Pointers on binder design against an anthranilate synthase / para-aminobenzoate synthase amidotransferase component

The target is a bacterial glutamine amidotransferase component of anthranilate synthase / para-aminobenzoate synthase.

Target sequence: MVLMIDNYDSFTYNIVQYCLELGADIKVVRNDEISIADIQKLNCEKIIISPGPCSPNEAGISLDIVKNFKNTLPIFGICLGHQSIAQYFGAKIIEAKNMMHGKTSVINQDANNKSILFKNITSSFVATRYHSLVVEDKNLPSDIVVTARSDDDNEIMALEIKNTQIYGVQFHPESILSEYGKVIIQNFLDI

Starting minibinder, the first reference: MSEEEIERFVRKLYDEFESAVRSDDDHLSSFHKKLKEFLERNNISFREFMRYLEIIIRQDEAQ

This is the structural model for those sequences.
Amino acid sequence: MVLMIDNYDSFTYNIVQYCLELGADIKVVRNDEISIADIQKLNCEKIIISPGPCSPNEAGISLDIVKNFKNTLPIFGICLGHQSIAQYFGAKIIEAKNMMHGKTSVINQDANNKSILFKNITSSFVATRYHSLVVEDKNLPSDIVVTARSDDDNEIMALEIKNTQIYGVQFHPESILSEYGKVIIQNFLDI
Amino acid sequence: MSEEEIERFVRKLYDEFESAVRSDDDHLSSFHKKLKEFLERNNISFREFMRYLEIIIRQDEAQ
């Protein structure tokens, strides 16, 4: 069973629809409707942290989930979820160079730091961005590995955490305008 | 089906999906089964369904 943490985001439903289409057994809870102890009792096999408004500081249980499950479960953070992962590991979340409201960018995979999330995906692909905040691209903690960047404004678009199964993407794989969105979700579900 | 008819049905499914996500375990699986049957019966691809769904979500966010 996959646990989805809904940070009160309308696009959570698109993520859930892809998961259901891919055959996942998925449970959805809002970021203020479940405790760490409750999650431990569920015996879920993976956690997805949804997009959402505001910053990681306003994302309910999202930071505590990263803290408590970083060494035991695969975690996939999308947009706000990606930022929550980065913040927990010590990165700074700042205003983006360009505020994005449903615009697309070309996403370039890192030449050296390949991600399992991008298995069977071209080195460059188009994805939708909906965000005003990004992970600051300086003084990154050593545990954070950048796995993709935007071609237009060189913002961090994907990361993973060394020696874990924790992945984040700043872009929205669940959007219809994102290339390979279903493939990225499948690659996480296959972990 | 016309585009208008598909949009109306996807709107209805979106409302049912909202309810199913917040309910007990069996409702989300039942919803998904109904969705797949509808798409197959009407020769609508999953990609087309997701396109209509995104349109509806954007309309609701514009309010």

Everything below, structures and outcomes alike, is computed, with the ranking taken from a model's own view of the interface; nothing has been measured in a lab.

The first mutant carries one change, His32 to Phe, in the binder's second helix. In the reference, His32 packs against the target's Leu20 and Glu21. Predicted binding is reduced, so the reference stays as it is. The model no longer places the binder with confidence, which means no new contacts can be read. A likely reason is polarity: Phe can cover Leu20, but it gives up a polar ring next to the charged Glu21.

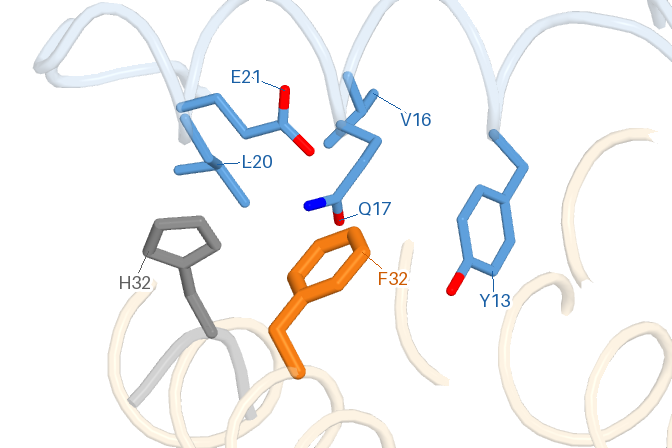
Close-up of His32 to Phe, with the old side chain in gray, the new one in orange and the target's Tyr13, Val16, Gln17, Leu20 and Glu21 in blue. Here and below, any dashes link polar atoms that lie close in one sampled model; only those that persist from model to model count as bonds in the text.

Next comes Lys36 to Ala, also in the second helix. Lys36 only grazes the target's Glu21. With Ala there, predicted binding is reduced and the reference is kept. Again there is no reliable pose to inspect. The change removes a positive charge near a negative one, so a lost long-range attraction may be part of the cost, even though the original contact is slight.

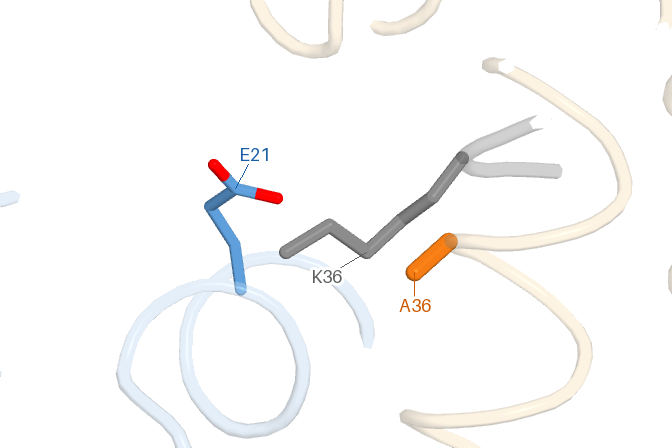
Close-up of Lys36 to Ala, laid onto the earlier design's pose, with the target's Glu21.

The following mutant has two changes, Asp25 to Ser and His32 to Phe. The binder's Asp25, at the start of the second helix, lightly touches the target's Lys27; His32 has the contacts already described. Predicted binding is reduced, and the reference does not change. The pose is too uncertain to compare contacts. His32 to Phe also did poorly alone, so it may account for the result, but this mutant can't say what the Ser contributes.

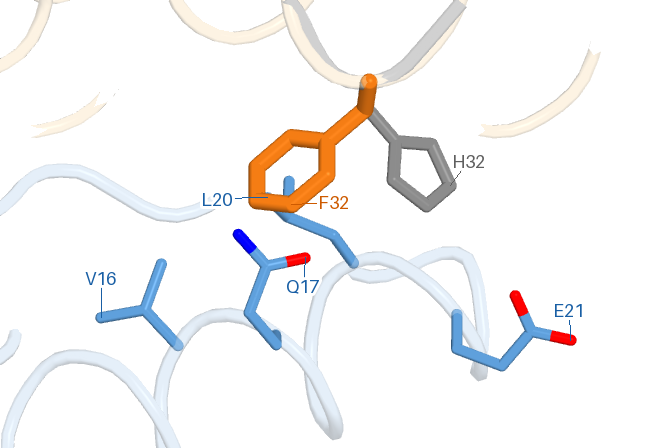
Close-up of His32 to Phe from the double mutant, laid onto the earlier design's pose, with the target's Val16, Gln17, Leu20 and Glu21.

Another pair follows: His32 to Phe with Arg58 to Ile. Arg58 sits towards the end of the third helix and hydrogen-bonds to the target's Tyr130. This pair, too, has reduced predicted binding and is not carried forward. With no dependable pose, the effect of Ile58 is hidden behind a His32 change that has already ranked poorly by itself.

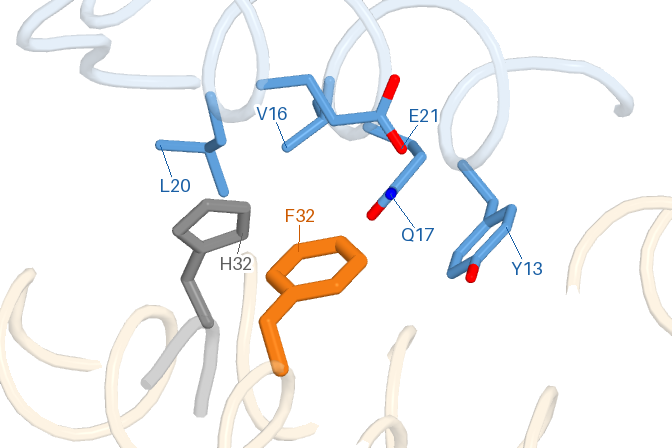
Close-up of His32 to Phe from the double mutant with Arg58 to Ile, showing the target's Tyr13, Val16, Gln17, Leu20 and Glu21.

Now a conservative change in the first helix, Arg22 to Lys. Arg22 forms a salt bridge with the target's Asp6, hydrogen-bonds to Tyr13 and packs on Arg30, despite the like charge there. Predicted binding is essentially unchanged, and the reference stays. Lys22 keeps the positive charge near the target's Arg30 but shows neither the salt bridge nor the hydrogen bond. The loss of unfavorable crowding and the loss of good contacts may roughly cancel, though the contacts don't prove it.

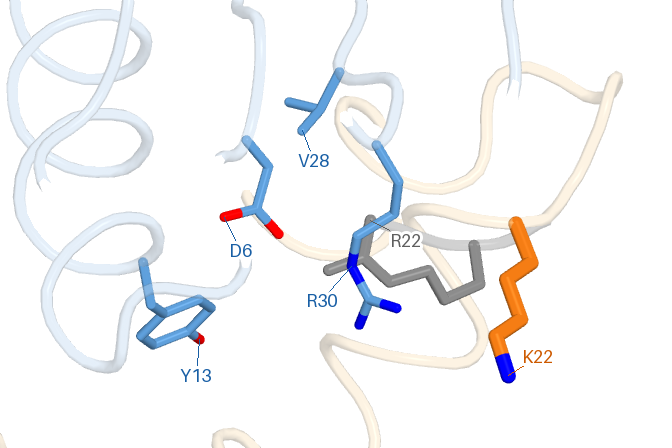
Close-up of Arg22 to Lys, with the target's Asp6, Tyr13, Val28 and Arg30.

The next mutant combines Asp25 to Ser with Tyr52 to Val. Asp25 grazes the target's Lys27, while Tyr52, in the third helix, has no lasting contact with the target. Predicted binding is improved, and this double mutant becomes the new reference. Ser25 now lightly touches the target's own Asp25 and Ile26; Val52 still makes no steady contact. Such small shifts don't explain the gain, and since the changes came together, neither can claim it.

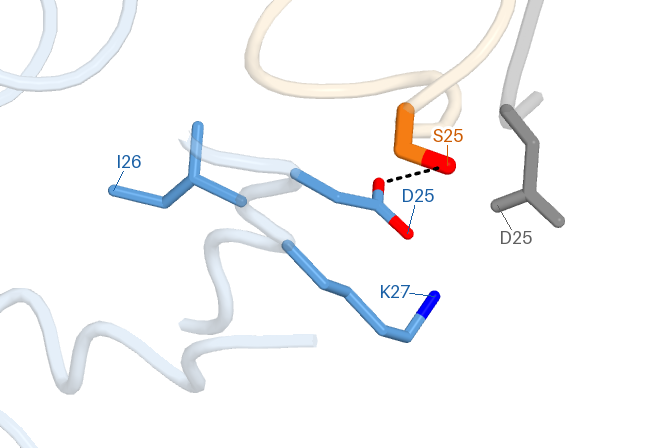
Close-up of Asp25 to Ser, with the target's Asp25, Ile26 and Lys27.

Building on that, Glu54 to Lys alters the middle of the third helix. Glu54 is busy: it packs on the target's Phe11, Ser175 and Ile176, and hydrogen-bonds to both Ser175 and the backbone of Ile176. Predicted binding is sharply reduced, and the reference holds. The model finds no pose it trusts. The change replaces a negative side chain with a positive one, which probably cannot keep the same hydrogen bonds.

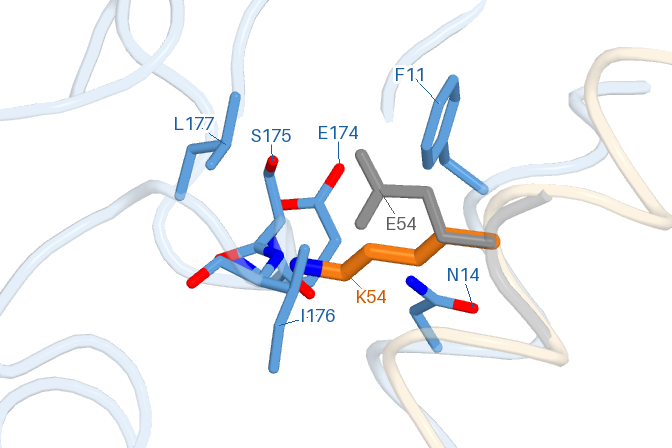
Close-up of Glu54 to Lys, laid onto the earlier design's pose, with the target's Phe11, Asn14, Glu174, Ser175, Ile176 and Leu177.

Phe46 to Met is next, near the start of the third helix. Phe46 packs on the target's Gln17, Tyr18 and Glu21. Predicted binding is again much reduced, and the mutant is dropped. No confident set of contacts replaces the old one. Met is also greasy, so hydrophobicity alone doesn't seem to be enough; the broad, flat aromatic ring is probably what matters.

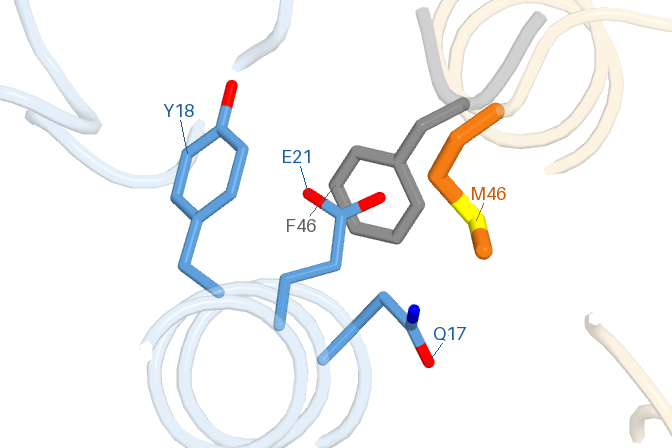
Close-up of Phe46 to Met, with the target's Gln17, Tyr18 and Glu21.

Leu53 to Met swaps one hydrophobic side chain for another in the third helix. Leu53 makes only light contact with the target's Asn14 and Gln17. Predicted binding is improved, and the mutant becomes the reference. Met53 still touches those two residues lightly and now reaches Tyr13 as well. A longer, more flexible side chain may fit this spot a little better, but the change in contacts is small for a clear gain.

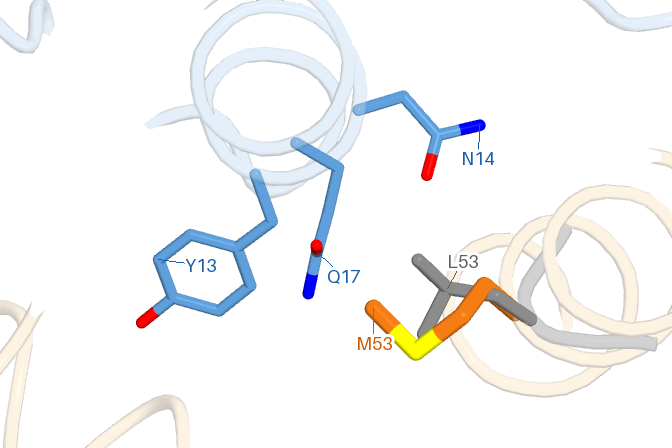
Close-up of Leu53 to Met, with the target's Tyr13, Asn14 and Gln17.

Glu54 is changed again, this time to Ala. In the current reference it packs on the target's Ser175 and Ile176, with hydrogen bonds to Ser175 and to the backbone of Ile176. Predicted binding is greatly reduced, so the reference is untouched. The pose is lost here too. Ala brings no wrong charge, which suggests that losing the Glu side chain is costly in itself.

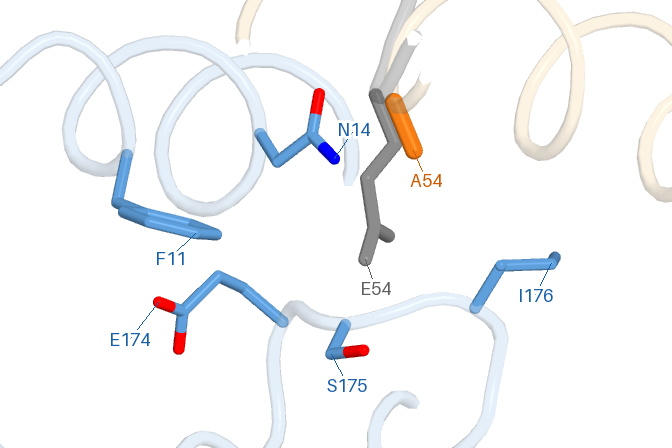
Close-up of Glu54 to Ala, laid onto the earlier design's pose, with the target's Phe11, Asn14, Glu174, Ser175 and Ile176.

Two larger aromatics arrive together in the next mutant: Leu35 to Phe in the second helix and Ile57 to Tyr in the third. Leu35 just brushes the target's Gln17, while Ile57 packs on Ser10 and Phe11. Predicted binding falls a long way, and the pair is discarded. There is no trustworthy pose. Extra bulk may be hard to fit in, but the blame can't be divided between the two changes.

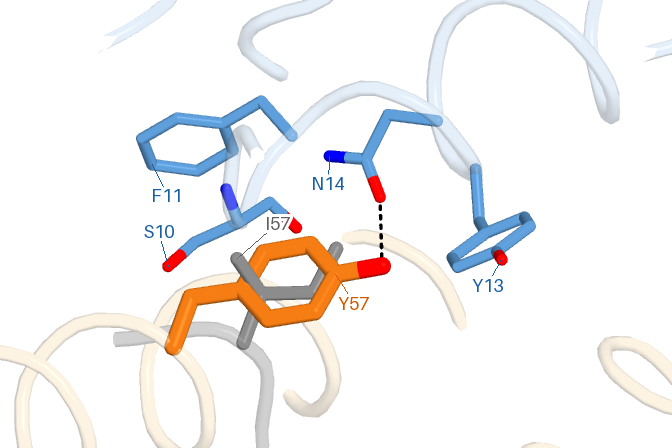
Close-up of Ile57 to Tyr, with the target's Ser10, Phe11, Tyr13 and Asn14.

Ser29 to Lys adds a charge near the start of the second helix, where Ser29 has no steady contact with the target. Predicted binding is improved, and the reference moves on to this mutant. Lys29 packs on the target's Asp25 and forms a salt bridge with it. Here the likely reason is simple: a positive side chain meets a negative one that had no such partner at this position.

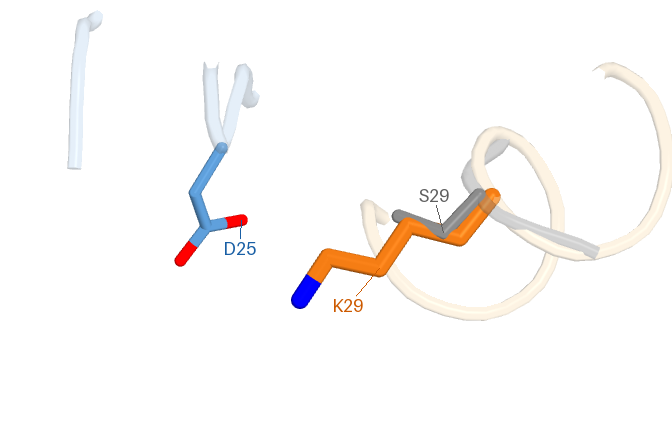
Close-up of Ser29 to Lys, with the target's Asp25.

Arg58 to Ile now gets a test without the His32 change. In the current reference, Arg58 packs on the target's Phe11. Predicted binding is improved, and Ile58 is carried forward. Ile58 itself only skims Phe11 and Tyr130. Elsewhere, the binder's Glu61 gains packing on Ser10, while Ser25 loses a hydrogen bond to the target's Asp25. A neutral, greasy side chain may suit these aromatic neighbors, though the contacts are mixed.

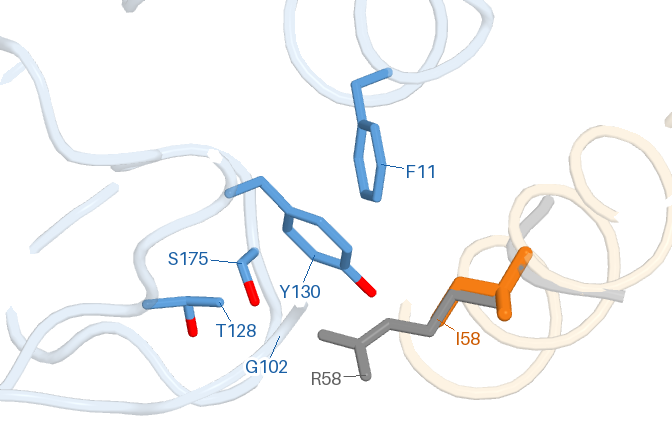
Close-up of Arg58 to Ile, with the target's Phe11, Gly102, Thr128, Tyr130 and Ser175.

Ile57 to Leu is a subtle change of shape beside that position. Ile57 packs on the target's Ser10 and Phe11. Predicted binding is reduced, and Ile57 stays. Leu57 keeps its packing on Ser10 but loses Phe11, and a regained hydrogen bond from Ser25 to the target's Asp25 doesn't make up for it. The two side chains are equally greasy, so shape is the probable difference.

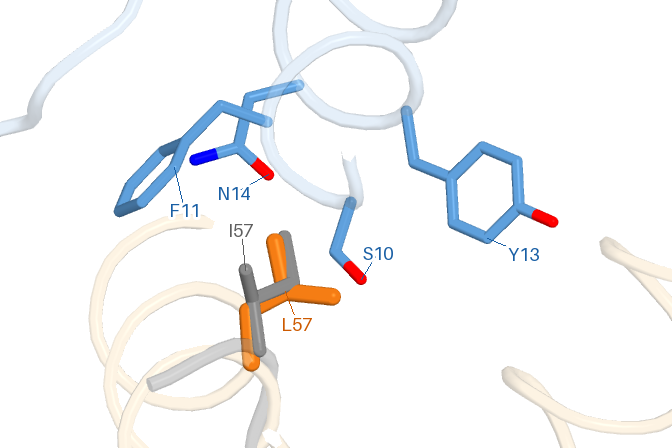
Close-up of Ile57 to Leu, with the target's Ser10, Phe11, Tyr13 and Asn14.

Tyr14 to Ile turns to the first helix, where Tyr14 packs on the target's Tyr13. Predicted binding is reduced, and the reference stands. Ile14 has no steady contact with the target. Met53 now packs on Asn14 and Gln17, and Glu54 hydrogen-bonds to Asn14, but Glu61 loses its packing and backbone hydrogen bond at Ser10. Losing one aromatic ring against another is a reasonable explanation.

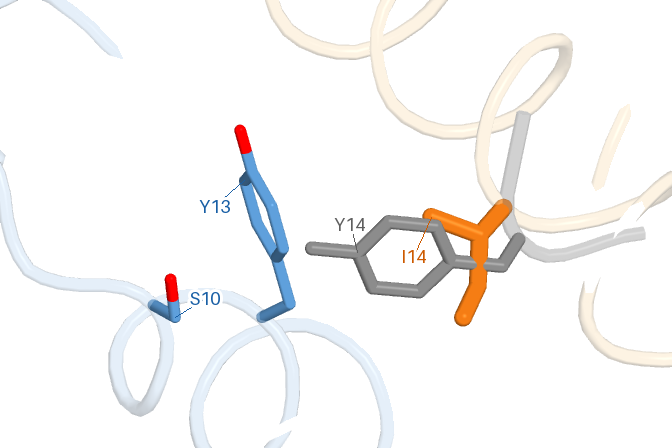
Close-up of Tyr14 to Ile, with the target's Ser10 and Tyr13.

The best design overall is therefore the Arg58 to Ile mutant, which carries Ser25, Lys29, Val52, Met53 and Ile58. Its predicted binding is far better than the starting design's, and its modelled pose is confident.

Final design: MSEEEIERFVRKLYDEFESAVRSDSDHLKSFHKKLKEFLERNNISFREFMRVMEIIIIQDEAQ

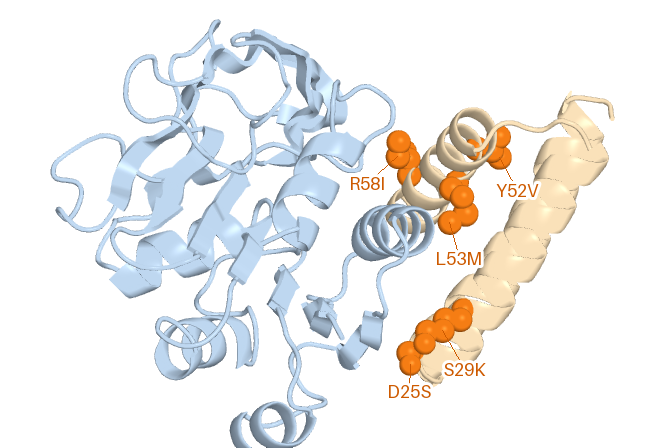
The whole final complex, with the target in pale blue, the binder in pale orange and the side chains that differ from the start as orange spheres.

So what does this target want? The predictions favor a third helix that carries much of the interface. Position 54 needs Glu, for Ser175 and the backbone of Ile176; both Lys and Ala there are very costly. Position 46 wants an aromatic Phe over Gln17, Tyr18 and Glu21, not Met. Position 57 wants Ile against Ser10 and Phe11: Leu is worse, and Tyr failed alongside a second change. Met at 53 and Ile at 58 are each favored over what they replaced.

On the first helix, keep Tyr14 against the target's Tyr13. Position 22 accepts Arg or Lys about equally. On the second, keep His32 by Leu20 and Glu21, since Phe lost alone and in both pairs, and keep Lys36 near Glu21. Lys29 is a good match for the target's Asp25. Ser25 and Val52 helped as a pair, so their separate worth is unknown.

In short, the predictions favor positive charge near Asp25 and Glu21, aromatic rings over Tyr13 and Tyr18, and a well-shaped greasy side chain at Phe11. They warn against disturbing Glu54, and against assuming that one hydrophobic residue can stand in for another.